Mutating a nanobody against a bacterial BON domain

An arginine, long and positively charged, projects from a helix of the target, a BON domain-containing protein from Planctomycetota. The binder, a nanobody, meets this helix and a neighbouring strand. All structures here are models, and whether a mutation helps or hurts binding is a computed prediction that no experiment has checked.

Target: MLGKQGIPDKVLQKKVNQRLVRAGLGSGCSIAATVRNGQVTLSGMLQRDNQRRAVLRAASGVDGVKQVVDQLKVQIRKTYGKG

Starting nanobody: QVQLVESGGGLVQAGGSLRLSCAASGFPLGIGSERWYRQAPGKEREWVAAIDDDDGNTYYADSVKGRFTISRDNAKNTVYLQMNSLKPEDTAVYYCNVIAYESRTTLTKYWGQGTQVTVSA

The predicted pose of the binder on its target:
């Protein structure tokens, strides 16, 4: 083993969280990121499915992230008269 | 299978131009951010340029601003780096970096093999 091989998970998690805040997802989304050895797992709730791409891209763009695992769910909304 | 093939490198005189290409197969570009990095001998790999998927905004390292332009052609599934006003300091192996789905729920960063750019005085 080795020379230093990777950013500490806590440092990378902070960077990912900051990037997600800057992504401007707005209210109604609750997103958690957990980081292990360059792999970021995103979980929580999105308001709309079309927000998924922005979240995944924001996390993937952080230096040190090798992989993003998408465990995000879209909030289920009941609409009166829904077919 | 994901593949990235870089091309367009070579030997060029200072002040000259080159256009690098990174052709992707196995997945469509435009899902995330496409980036160029470079690595000079004995130095760490450094970021050069990026193009965002959402609005096509481009971003550049200070050392290349005004000289390099990143672009993407989705129909050809290719990202480009136009390099103008080249300097000997630009000599490096240039790598493209893209984000692709490895599975329905997993995005992975992939790197090309690199293409050598050598700028002579």
């Amino acid at each position: 083993m080795l020379g230093k091989q990777g950013i500490p998970d806590k440092v990378l998690q902070k960077k990912v969280n900051q990037r997600l805040v800057r992504a401007g997802l707005g209210s109604g989304c609750s997103i958690a990121a957990t980081v292990r050895n360059g792999q970021v797992t995103l979980s929580g709730m999105l308001q709309r499915d079309n927000q998924r791409r922005a979240v995944l891209r924001a996390a993937s763009g952080v230096d040190g992230v090798k992989q993003v695992v998408d465990q995000l769910k879209v909030q289920i909304r009941k609409t009166y008269g829904k077919g | 299978q994901v593949q990235l093939v870089e091309s367009g490198g070579g030997l060029v005189q200072a002040g000259g131009s080159l256009r690098l290409s990174c052709a992707a197969s196995g997945f469509p570009l435009g899902i995330g951010s496409e980036r160029w990095y470079r690595q000079a001998p004995g130095k760490e790999r450094e970021w050069v340029a990026a193009i965002d998927d959402d609005d096509g905004n481009t971003y550049y390292a200070d050392s290349v601003k005004g000289r390099f332009t990143i672009s993407r052609d989705n129909a050809k599934n290719t990202v480009y780096l136009q390099m103008n006003s080249l300097k000997p300091e630009d000599t490096a192996v240039y790598y493209c970096n893209v984000i692709a789905y490895e599975s329905r729920t997993t995005l992975t960063k992939y790197w090309g093999q690199g293409t050598q750019v050598t700028v002579s005085a």

Residues are numbered sequentially along each chain, without an antibody numbering scheme. Initially, the binder's CDR1 and CDR2 loops face the target helix around Arg53 and Arg57, while CDR3 pairs with the target strand through Val68 and Asp70. Each step mutates the running best and is compared with it.

Step 1. What happens on changing aspartate 52 to tryptophan and aspartate 54 to proline in CDR2?

Result: The modelled interaction gets stronger, and both mutations are kept. Each aspartate formed a salt bridge with target Arg57. Now Trp52 lies against that arginine and Pro54 against target Arg53. Arginine offers a flat head and a hydrocarbon stem, so covering it with rings may outweigh pairing its charge.

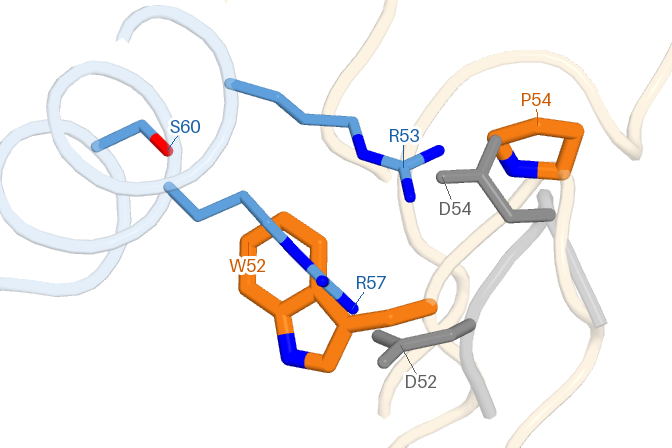
Aspartate 52 to tryptophan and aspartate 54 to proline, with old side chains gray, new ones orange, and target Arg53, Arg57 and Ser60 blue. Dashes in these pictures mark polar contacts in a single prediction; the text follows the consensus of the predictions, so the two can differ.

Step 2. How do tyrosine 101 to asparagine and threonine 106 to serine fare in CDR3?

Result: A large predicted loss. Tyr101 grazed target Leu56, and Thr106 rested on target Gln67. Both replacements offer less nonpolar surface, but the variant cannot be placed reliably, so the cause is uncertain.

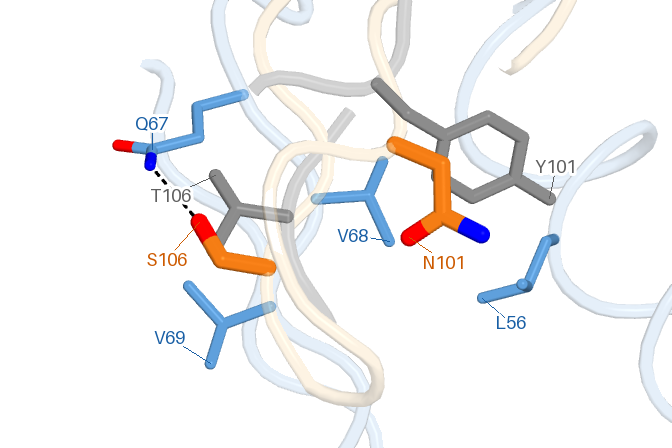
Tyrosine 101 to asparagine and threonine 106 to serine, with target Leu56 and Gln67.

Step 3. What about arginine 35 to glycine in CDR1, with leucine 107 to isoleucine in CDR3?

Result: The pair is predicted to be deleterious. Arg35 lightly touched target Ser60 and Gly61; Leu107 sat against target Leu56 and made a backbone hydrogen bond with Val68. No dependable model emerges to show which change matters.

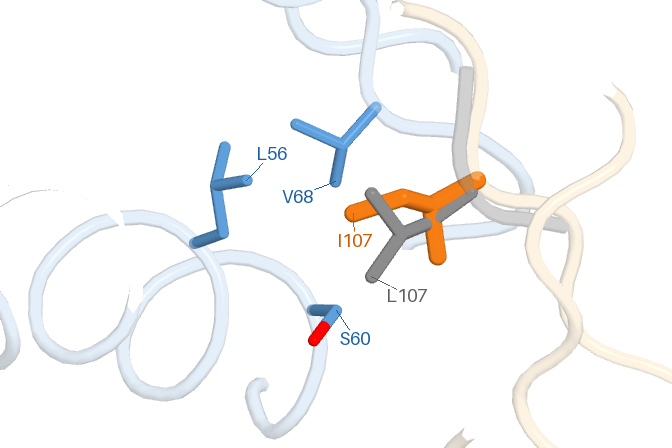
Leucine 107 to isoleucine, with target Leu56, Ser60 and Val68.

Step 4. What follows from glycine 32 to phenylalanine in CDR1 and tyrosine 101 to isoleucine?

Result: A large predicted gain, and both mutations carry forward. Gly32 had no lasting contact, whereas Phe32 nestles against target Arg53, Leu56 and Arg57. Ile101 gives up the tyrosine's faint touch on Leu56, and framework Tyr37 now meets target Asp63. The ring covering the helix is a plausible explanation, though neither mutation is tested alone.

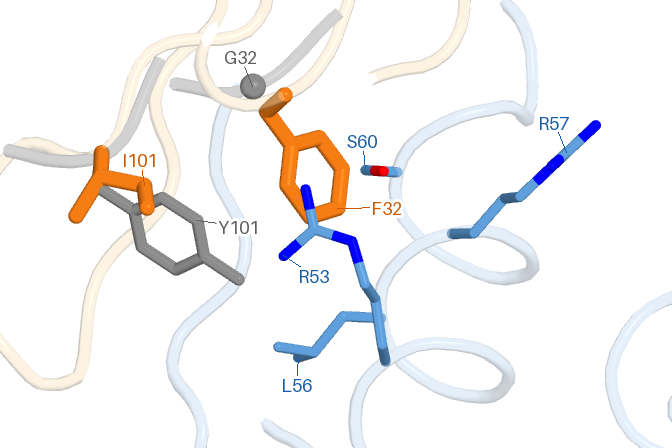
Glycine 32 to phenylalanine and tyrosine 101 to isoleucine, with target Arg53, Leu56 and Arg57.

Step 5. What do aspartate 53 to threonine in CDR2 and threonine 106 to aspartate do?

Result: The modelled interaction gets much weaker. Binder Asp53 had a backbone hydrogen bond with target Arg53, and Thr106 leaned on target Gln67. Aspartate may suit that strand-side position poorly, but the variant's placement is too uncertain to tell.

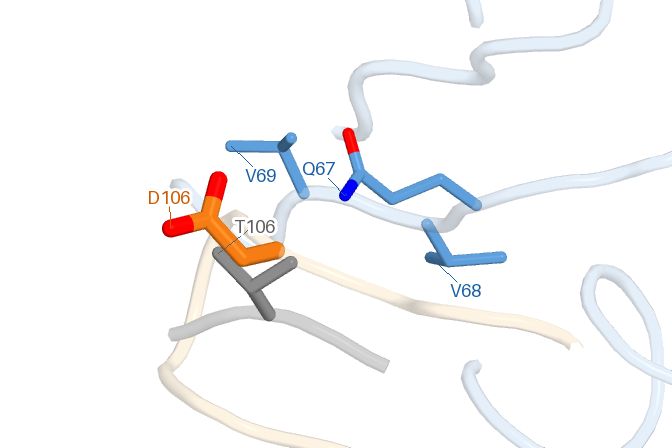
Threonine 106 to aspartate, overlaid on the earlier design's pose, with target Gln67, Val68 and Val69.

Step 6. How does CDR3 respond to threonine 105 to asparagine and leucine 107 to glycine?

Result: This is predicted to be severely damaging. Thr105 and Leu107 paired their backbones with target Asp70 and Val68, and the leucine side chain contacted Leu56 and Val68. Glycine removes that side chain and may loosen the strand, although no trustworthy pose confirms this.

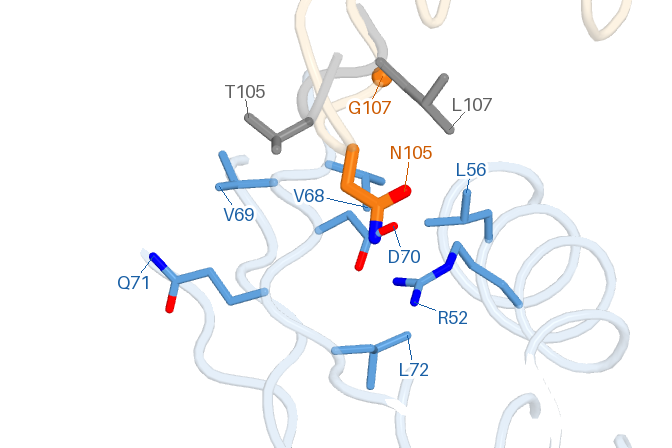
Threonine 105 to asparagine and leucine 107 to glycine, overlaid on the earlier pose, with target Leu56, Val68 and Asp70.

Step 7. What does aspartate 53 to phenylalanine do alone?

Result: It is predicted to be beneficial and joins the running best. The backbone hydrogen bond with target Arg53 gives way to a glancing contact. Binder Asp55 gains a salt bridge to that arginine, while Leu107 loses its packing against target Val68. These shifts do not clearly explain the gain.

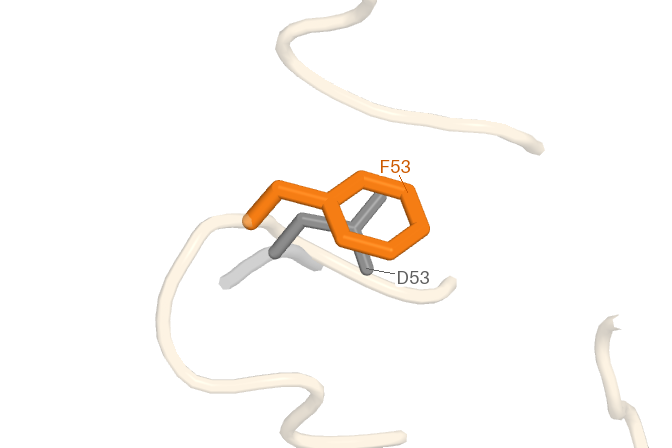
Aspartate 53 to phenylalanine, with no target residue near enough to draw.

Step 8. What is the effect of aspartate 55 to serine in CDR2?

Result: The mutation is predicted to be neutral, and Asp55 stays. Serine only brushes target Arg53, so the salt bridge appears to contribute little, perhaps because water competes for both charges.

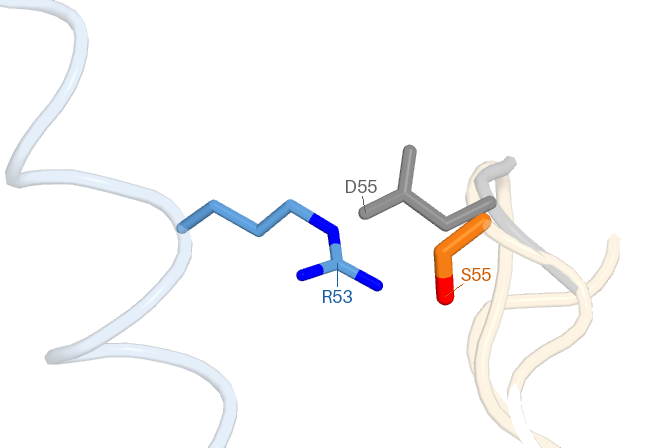
Aspartate 55 to serine, with target Arg53.

Step 9. What comes of arginine 35 to histidine, with tyrosine 59 to phenylalanine in CDR2?

Result: The variant is inferior by the score. Arg35 hydrogen-bonded to the backbone of target Gly61, and Tyr59 to target Arg57. Neither replacement keeps a steady contact, plausibly because histidine is shorter and phenylalanine lacks the hydroxyl. Binder Tyr37 and Asp55 also lose polar contacts. New links from binder Arg45 to target Asp63 and binder Phe53 to target Arg53 apparently fail to compensate.

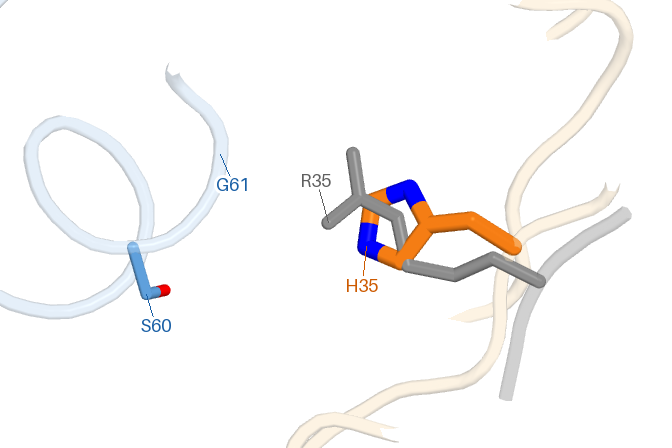
Arginine 35 to histidine, with target Ser60 and Gly61.

Step 10. How do phenylalanine 32 to tyrosine and proline 54 to isoleucine fare?

Result: Predicted binding falls sharply. Tyr32 keeps the contact with target Leu56 but loses those with Arg53 and Arg57. Ile54 presses on target Arg53, which proline only skimmed, yet the pair still does poorly.

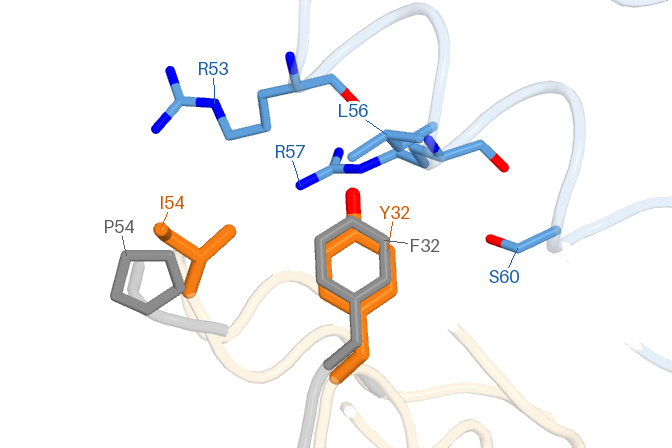
Phenylalanine 32 to tyrosine and proline 54 to isoleucine, with target Arg53, Leu56 and Arg57.

Step 11. What about threonine 105 to serine with leucine 107 to isoleucine?

Result: A large loss is predicted. The backbone bonds to target Asp70 and Val68 survive, but Ile107 packs against Val68 instead of Leu56. Isoleucine branches closer to the backbone than leucine does, which may keep it from reaching the helix.

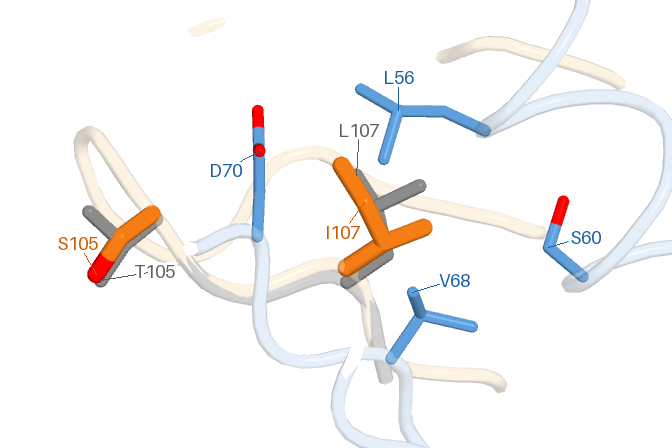
Threonine 105 to serine and leucine 107 to isoleucine, with target Leu56, Val68 and Asp70.

Step 12. What does phenylalanine 32 to tyrosine do alone?

Result: The modelled interaction gets weaker. The ring again keeps target Leu56 while losing both arginines, and binder Asp55 loses its salt bridge. The added hydroxyl probably fits poorly here. Step 10 fared worse still, suggesting that Ile54 adds its own cost.

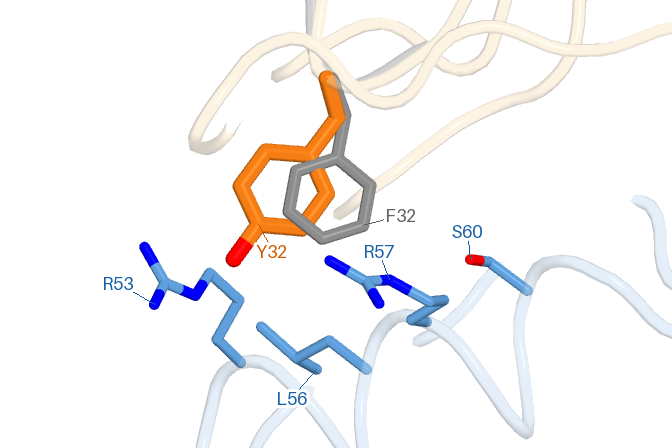
Phenylalanine 32 to tyrosine, with target Arg53, Leu56 and Arg57.

Step 13. What happens with leucine 107 to isoleucine and lysine 109 to arginine in CDR3?

Result: The combination is predicted to be strongly deleterious. Ile107 again trades target Leu56 for Val68. Lys109 hydrogen-bonded to the backbone of target Ser60, Val62 and Val65; arginine loses the Val62 bond and shifts its packing from Val65 to Lys66.

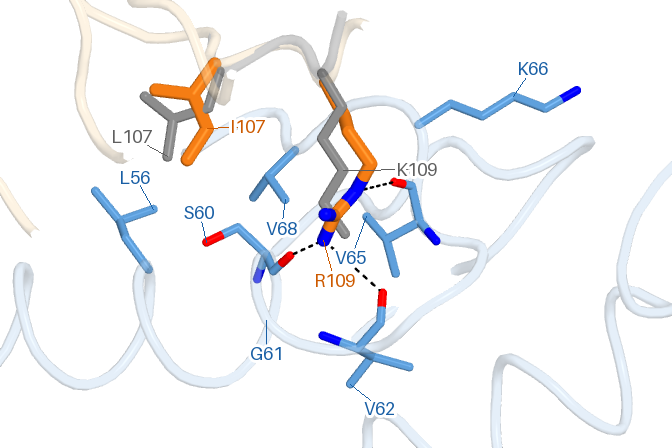
Leucine 107 to isoleucine and lysine 109 to arginine, with target Leu56, Val62, Val65, Lys66 and Val68.

Step 14. How does lysine 109 to histidine fare?

Result: It is predicted to be tolerated, with no real change, and Lys109 stays. Histidine also loses the bond to target Val62 while keeping those to Ser60, Val65 and Lys66, amid some contact shifts elsewhere. The Val62 bond therefore seems dispensable, which points suspicion toward Ile107 in step 13.

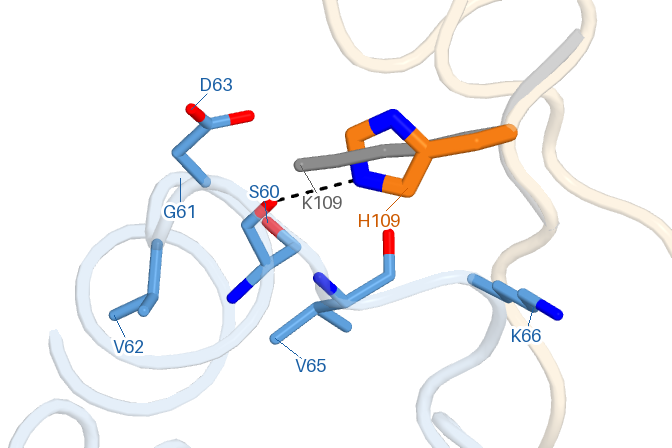
Lysine 109 to histidine, with target Ser60, Val62, Val65 and Lys66.

Step 15. What follows from threonine 105 to glycine and leucine 107 to threonine?

Result: The variant is far inferior by the score, and its position on the target is unresolved. Glycine could slacken the pairing with target Asp70, and threonine is probably too short to reach target Leu56 as leucine did.

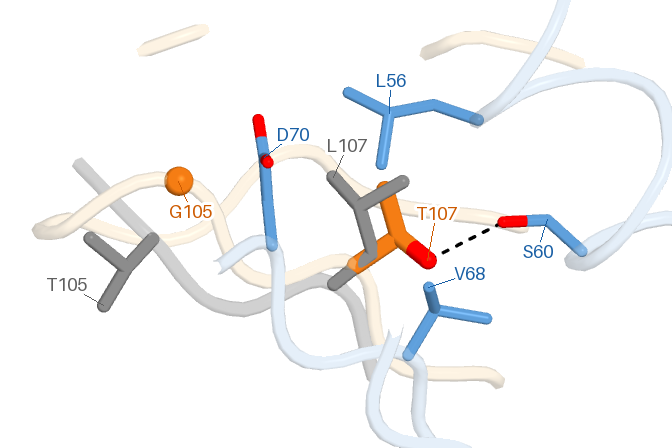
Threonine 105 to glycine and leucine 107 to threonine, with target Leu56, Val68 and Asp70.

Step 16. What about arginine 35 to threonine, with threonine 108 to isoleucine in CDR3?

Result: Modelled binding weakens greatly, and no convincing pose is found. Threonine likely cannot span the distance to target Gly61, and isoleucine lacks the hydroxyl that let Thr108 hydrogen-bond with target Gln67. Either could be responsible.

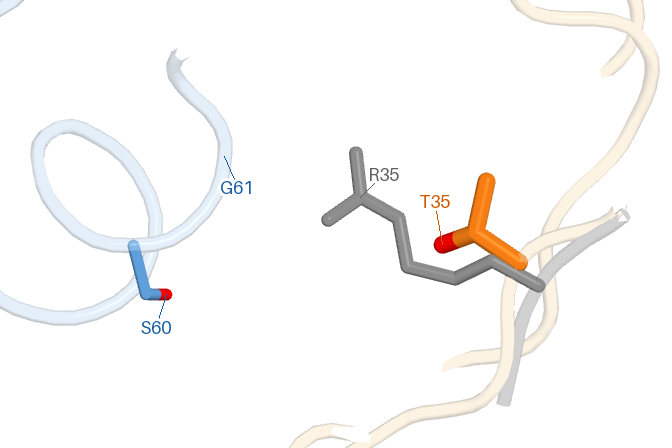
Arginine 35 to threonine, overlaid on the earlier pose, with target Ser60 and Gly61.

The best design overall comes from step 7 and carries Phe32, Trp52, Phe53, Pro54 and Ile101. Its interface is confidently modelled, and its predicted binding is far stronger than the starting nanobody's.

Final nanobody: QVQLVESGGGLVQAGGSLRLSCAASGFPLGIFSERWYRQAPGKEREWVAAIWFPDGNTYYADSVKGRFTISRDNAKNTVYLQMNSLKPEDTAVYYCNVIAIESRTTLTKYWGQGTQVTVSA

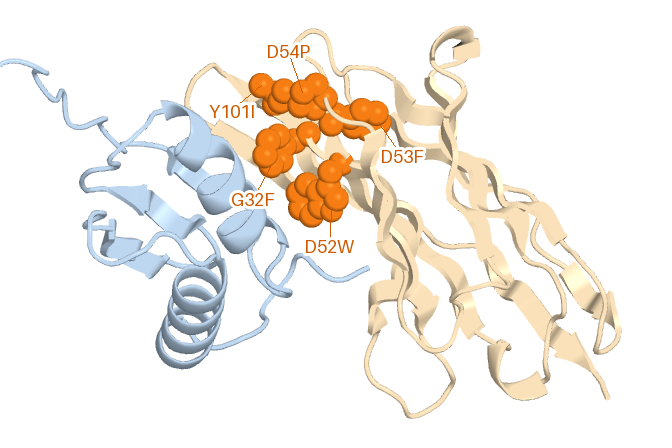
The final complex, with the target pale blue, the binder pale orange and the mutated side chains as orange spheres.

The predictions favor covering the target helix with rings: phenylalanine at binder position 32 across target Arg53, Leu56 and Arg57, and tryptophan at 52 on Arg57, accompanied by Phe53 and Pro54. Salt bridges to these arginines appear less valuable, and tyrosine at 32 is best avoided.

Along the target strand, they favor preserving CDR3's backbone pairing, with leucine at 107 reaching target Leu56 and threonines at 105, 106 and 108. Binder Arg35 and Tyr59 are worth keeping as hydrogen-bonding partners for target Gly61 and Arg57. Every replacement at these positions came with a predicted loss, though always alongside another mutation. Position 109 accepts lysine or histidine to bond with the target backbone. Above all, the models argue against shortening binder Leu107 or moving its branch toward the backbone.